Researcher: The target is a helix-turn-helix transcriptional regulator from Hyphomicrobiales, possibly one domain of it.

Target sequence: MVANSPEQHSESAPQRLDLDRLVADAQRASDFLKAISHKPRLIILCLLIEGEKTVVEIERRLRVPQPAVSQQLARLRLMKLVATRRVGKNIYYSLNRPEVRDIVVMLHRAFCKTVDQPDATDDPIGTS

Starting minibinder: MDEKFREFMEALYEELKEDDGFELTREFIRAVFEIYDSDQGIGYSDEEMRELIEMFFEFVRRQ

Folding the sequences together gives this model.
Amino acid sequence: MVANSPEQHSESAPQRLDLDRLVADAQRASDFLKAISHKPRLIILCLLIEGEKTVVEIERRLRVPQPAVSQQLARLRLMKLVATRRVGKNIYYSLNRPEVRDIVVMLHRAFCKTVDQPDATDDPIGTS
Amino acid sequence: MDEKFREFMEALYEELKEDDGFELTREFIRAVFEIYDSDQGIGYSDEEMRELIEMFFEFVRRQ
């Protein structure tokens, strides 16, 4: 007589909910990383670390024509990575969420050394 | 004025061609034109904005 022990799995609803939440969280994180993984958009986000800016201020800092800046700002707004505040004819752009600011600051520190010390360490974190 | 916008629209198209992977939707193009409007201080009406968006998509179709 071969008795297979019945395996009683405690597959409670909280365990299943945690797995569904993990997958959803990973998707949101993946979408966010894809959105910022574009050099022109990342540069604009870095400028916004300093505080909110108008399109003119961003154009001046980047020294690029308005169509290039305007399309990237529109993308960032639709991706909800920047927020807008309209005051009269001016639109001010700012970083939308604290997690956006935190990751952009971290990337800035990791890849942009102070201008006083360009030597000493390899700056890209992806190098060995 | 219309000439300045036309130059912007054509330069925008050249930028969008180089930046693949984003859908050209009316919502996106409207967002871009609102930024242009703000930068230029024009104050386009809703009807004017719709005409400009239509002009852009007609231009794209003919490319």

Modeller: All structures and binding effects here are computed, not measured.

Researcher: What does L12Y+I35L do to the binder?

Modeller: Predicted binding is greatly reduced. Binder L12 originally grazes target P67 and Q71, while I35, in helix 2, rests against target V55, S70, L73, A74 and Y93. The mutant has no reliable pose, and neither mutation can be blamed alone.

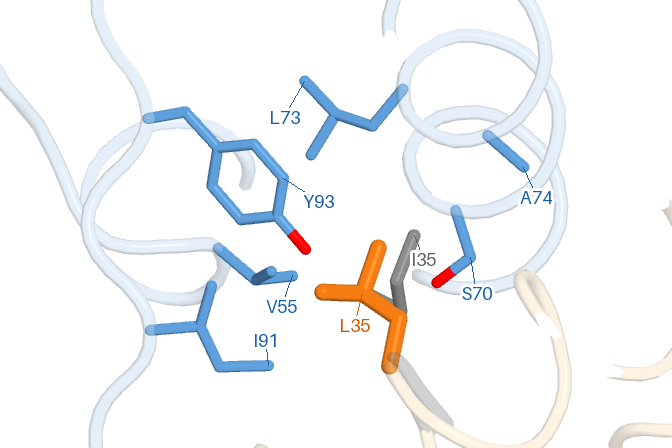
I35L overlaid on the earlier pose, with the old side chain gray, the new orange, and target residues including V55 and Y93 blue. Dashes in these pictures mark polar contacts in a single prediction; the discussion ignores those that don't recur across predictions.

Researcher: And E15D+I35V?

Modeller: Predicted binding is about unchanged, so the start stays. In helix 1, D15 loosens E15's contact with target A68. V35 keeps target V55, S70 and L73 but loses A74 and Y93, suggesting those contacts are dispensable.

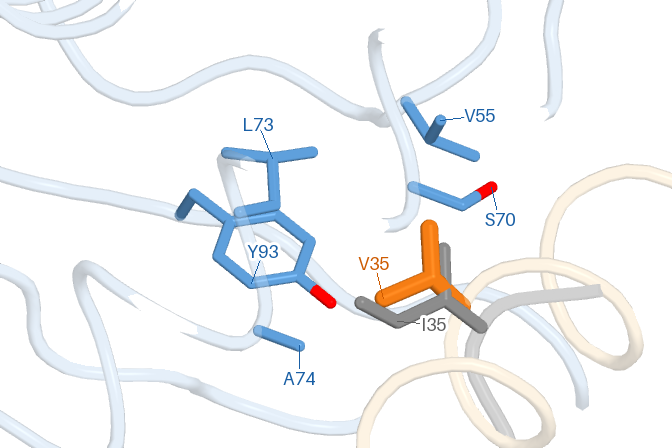
I35V beside target V55, S70 and L73.

Researcher: What about I35L alone?

Modeller: It is expected to be a weaker binder, with no dependable pose. Leucine is as hydrophobic as isoleucine, so shape probably matters here. The larger drop with L12Y+I35L suggests that tyrosine adds harm.

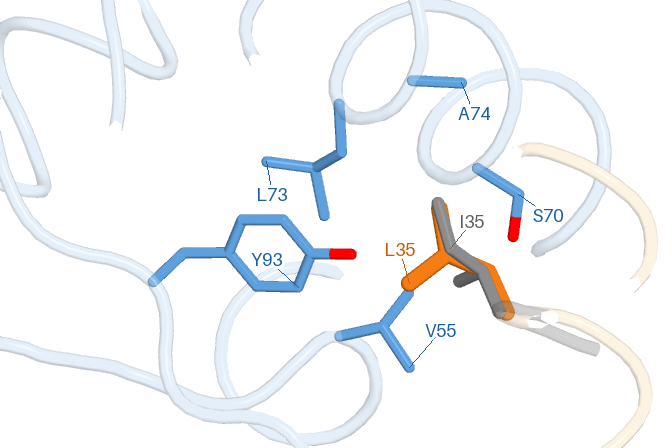
I35L among target V55, L73 and Y93.

Researcher: How does L12Y+F22S fare?

Modeller: Computed binding goes down sharply, leaving the pose uncertain. Tyrosine may crowd target P67 and Q71, while serine removes the binder loop's ring that lay against target R75.

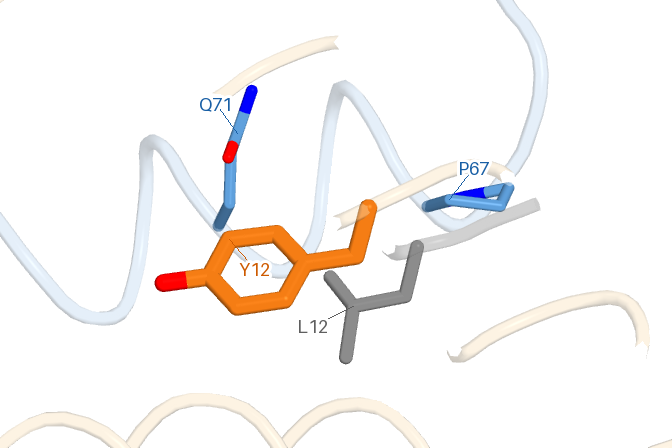
L12Y near target P67 and Q71.

Researcher: What happens with F8R?

Modeller: It is predicted to be very damaging. F8, in binder helix 1, covers target Q66, P67 and S70. Arginine cannot be placed reliably, but a flexible, charged chain probably replaces that flat ring poorly.

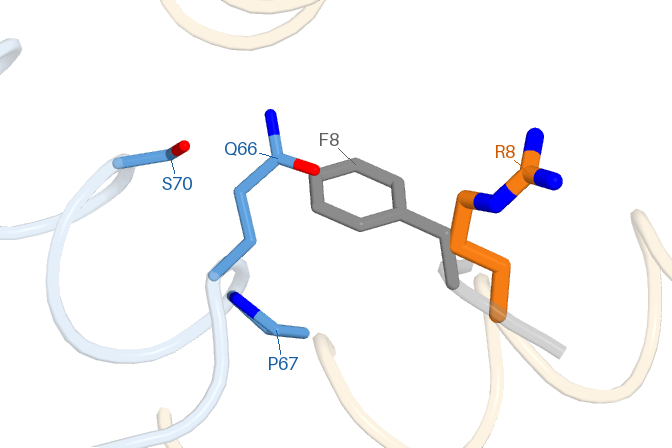
F8R overlaid on the earlier pose, by target Q66, P67 and S70.

Researcher: And F8Y+I35K?

Modeller: Predicted binding falls steeply, without a trustworthy pose. Either an added hydroxyl near target P67 or a charge against target V55 and L73 could be costly to bury.

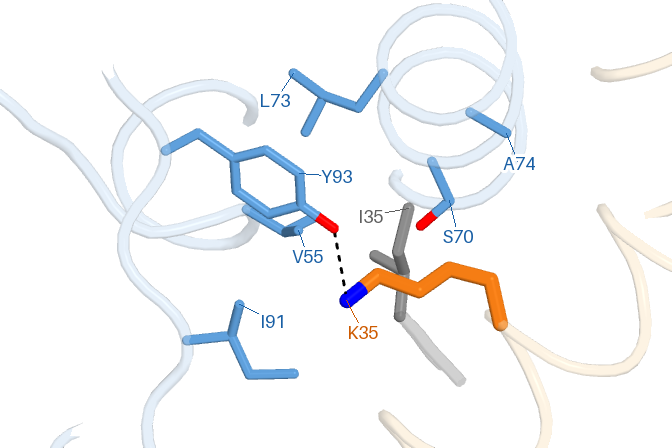
I35K with target V55, L73 and Y93.

Researcher: What of V32L+E34D, both in helix 2?

Modeller: Expect a much weaker binder, with unresolved contacts. Leucine may overfill valine's space against target S70, Q71 and A74, and the shorter aspartate may miss E34's salt bridge to target R77.

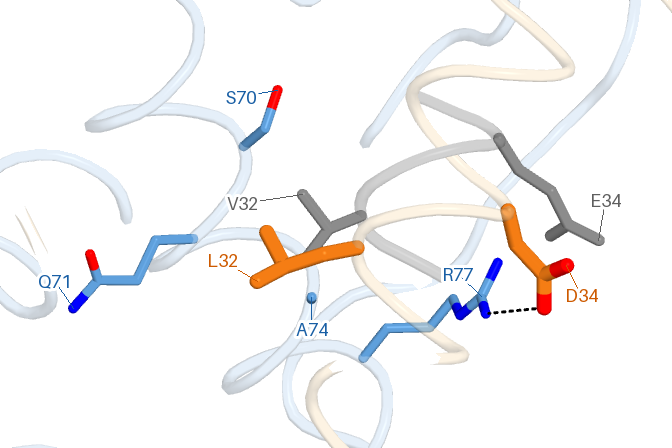
V32L+E34D beside target S70, Q71, A74 and R77.

Researcher: And L12V+E27L?

Modeller: Computed binding drops far below the start. Binder L12 only skims the target, and E27, in helix 2, leans on target L78. With no settled mutant pose, these modest contacts don't explain the loss.

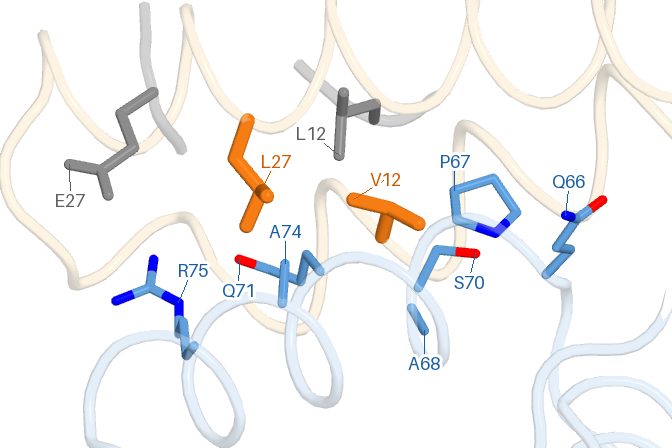
L12V+E27L overlaid on the earlier pose, with target P67, Q71 and R75.

Researcher: What does F22E+Q40N give?

Modeller: Predicted binding is improved, making this the running best. Binder E22 still lies against target R75 and adds salt bridges to it and target R41, plausibly suiting this basic patch. Binder D19 loses its R75 bridge, and D39 gains contact with target V55. N40, like Q40, just brushes target Q66. The mutations' shares are not separated.

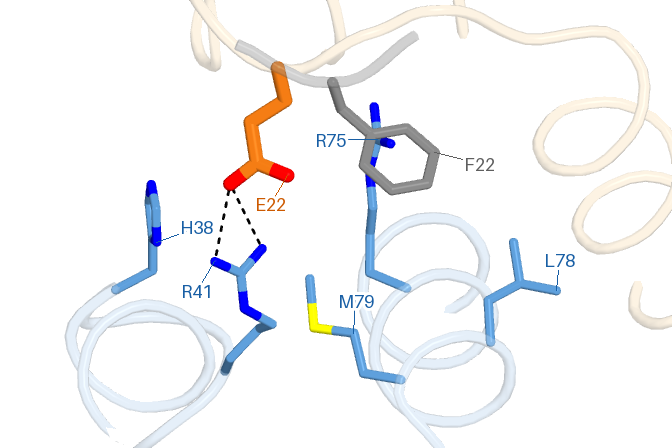
F22E near target R41, R75 and M79.

Researcher: What if E34K is added to that?

Modeller: The mutation is predicted to be severely damaging. E34's salt bridge with target R77 disappears, lysine finds no lasting partner, and binder D19 loses a hydrogen bond to target Q72. Repulsion from the arginine probably contributes.

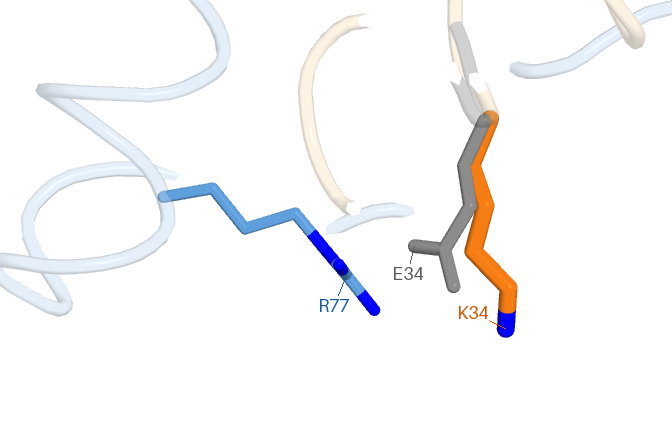
E34K beside target R77.

Researcher: And E22I?

Modeller: Computed binding goes down. Isoleucine still touches target R75 but cannot form the bridges to R41 and R75, which suggests that glutamate's charge matters.

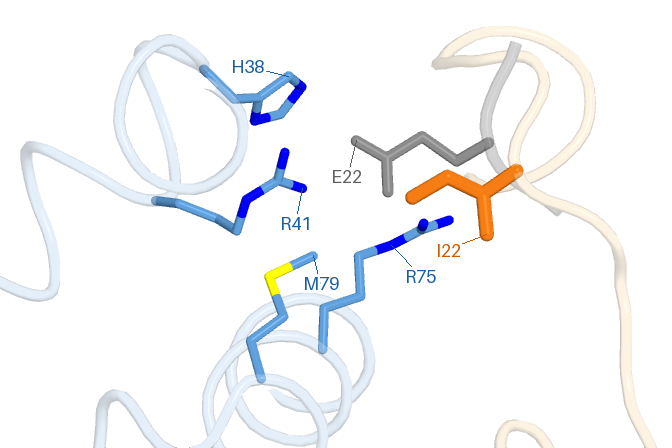
E22I near target R41 and R75.

Researcher: How about L16S+I35M?

Modeller: This is expected to be a far weaker binder, and its pose is unclear. Serine may give up the packing of L16, in helix 1, against target Q71, while the longer methionine may fit poorly by target V55 and Y93.

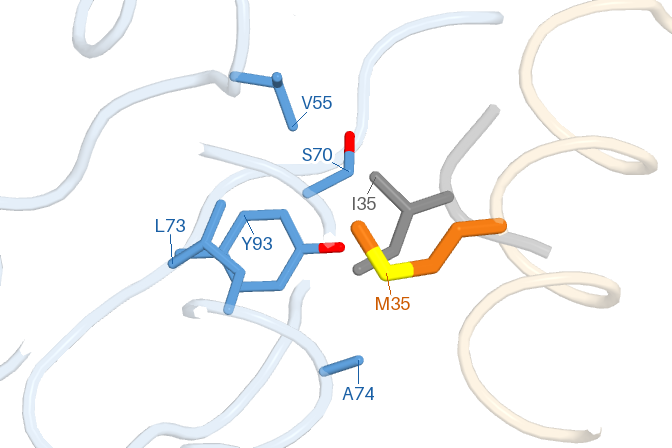
I35M among target V55, S70 and Y93.

Researcher: And I35N?

Modeller: Computed binding goes up, and N35 is carried forward. It gives up target L73 and A74 but keeps V55, S70 and Y93, adding hydrogen bonds to Y93 and the S70 backbone. A compact amide apparently satisfies polar groups that isoleucine cannot. Nearby, binder E34 gains a bridge to target R86, S38 a hydrogen bond to the target's I91 backbone, and D39 contact with target V56, though A31 leaves target L78.

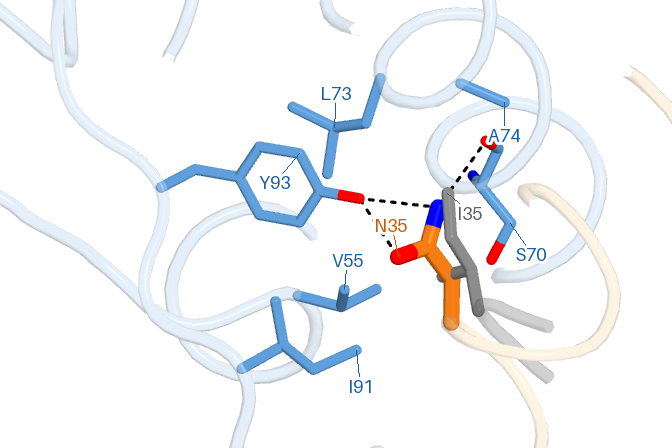
I35N with target V55, S70 and Y93.

Researcher: What about E23P+L24I in the binder loop?

Modeller: The pair is predicted to be advantageous and joins the running best. Both original residues only graze target R75, as does I24, but the backbones of binder P23 and E22 now hydrogen-bond to it. Proline may steady a suitable loop shape, though its effect is not isolated.

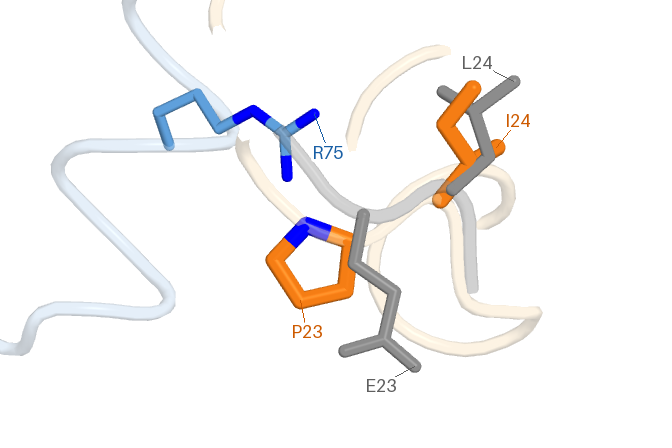
E23P+L24I beside target R75.

Researcher: Then I24M?

Modeller: Predicted binding is reduced, so I24 stays. Methionine loses the faint contact with target R75, while binder D19 regains its bridge there. These contacts don't readily explain the decline.

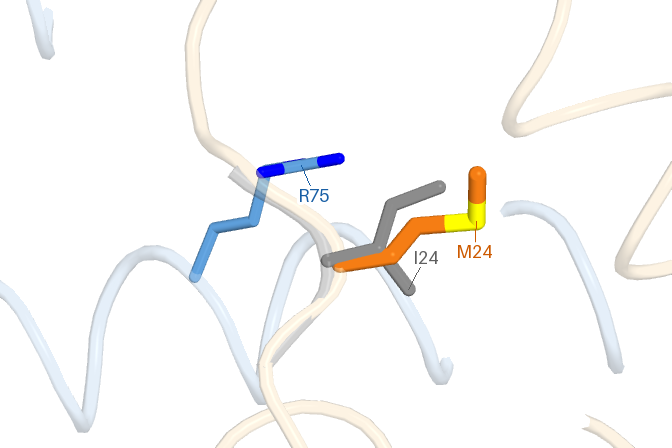
I24M near target R75.

Researcher: What comes of E15N+G41Q?

Modeller: This mutant is expected to be a stronger binder, and both mutations are kept. Where E15 rested on target A68, N15 hydrogen-bonds to target Q71, which gains contact with binder L12 and loses it with V32. Loop residue Q41 retains glycine's backbone hydrogen bond to target K89, lies against that lysine, and adds bonds to its backbone and target N90. Either amide could supply the gain.

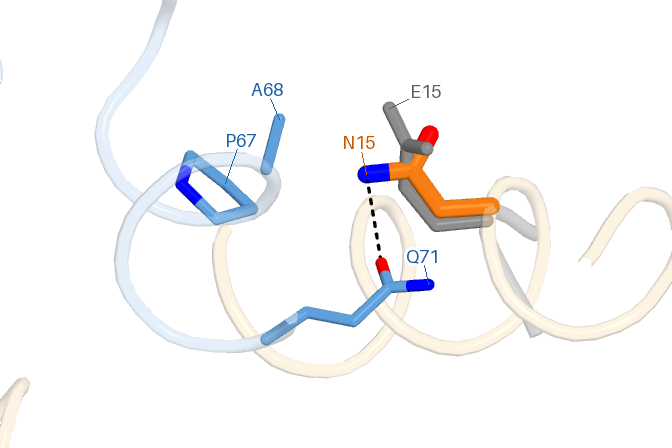
E15N by target P67, A68 and Q71.

Researcher: And V32A?

Modeller: It is predicted to be tolerated, without clear gain, so V32 stays. Alanine hardly reaches target S70 and A74, where valine sat, and target Q71 switches its hydrogen bond from binder N15 to D19. Valine's packing appears nonessential.

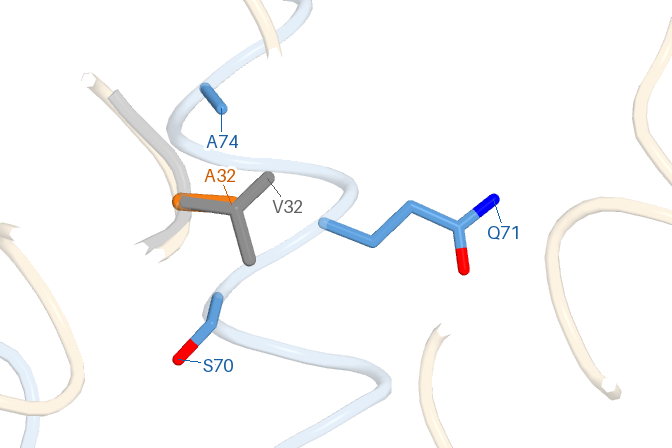
V32A beside target S70, Q71 and A74.

Researcher: What does F28D+N35Y do?

Modeller: Computed binding goes down heavily, with no credible pose. Aspartate removes the helix 2 ring spanning target Q71, A74, R75 and L78. Tyrosine may be too bulky where N35 bonded to target S70 and Y93. Either could be responsible.

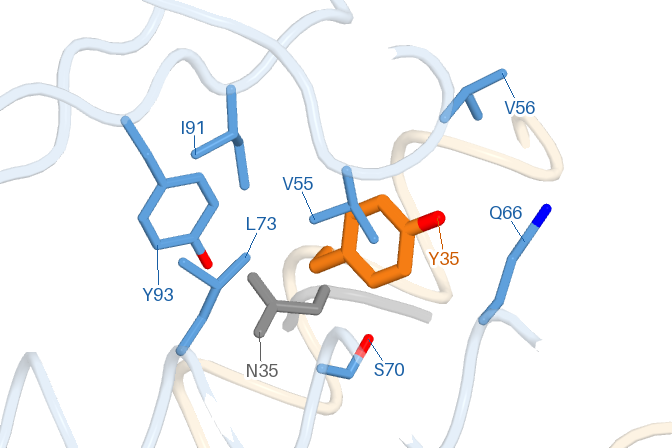
N35Y among target V55, S70 and Y93.

Researcher: Which design is best overall?

Modeller: The one carrying E15N+F22E+E23P+L24I+I35N+Q40N+G41Q, with a confidently modelled interface and predicted binding far above the start.

Its sequence: MDEKFREFMEALYENLKEDDGEPITREFIRAVFENYDSDNQIGYSDEEMRELIEMFFEFVRRQ

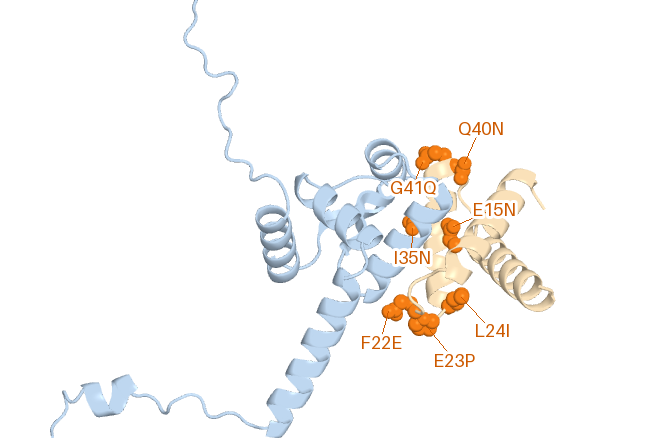
The final complex, with the target pale blue, the binder pale orange and side chains differing from the start as orange spheres.

Researcher: What does this target want from a binder?

Modeller: The predictions favor hydrophobic packing surrounded by well-placed polar groups. Binder F8 covers the target around P67, L16 meets Q71, and F28 spans Q71 to L78, though only F8 is mutated alone. Binder position 35 does best with a compact asparagine bonding to target S70 and Y93.

They also favor glutamate at binder 34, facing target R77 and R86, and at 22, although in the final model E22 holds target R75 through packing and its backbone, and binder D19 supplies the salt bridge. Binder P23, I24, N15 and Q41 belong to favorable pairs, with I24 preferred over methionine.

The predictions argue against arginine at binder 8, lysine at 34, isoleucine at 22, leucine at 35 and probably tyrosine at 12. Paired mutations also cast doubt on extra bulk at 32 or 35, and on small polar residues at 16 or 28.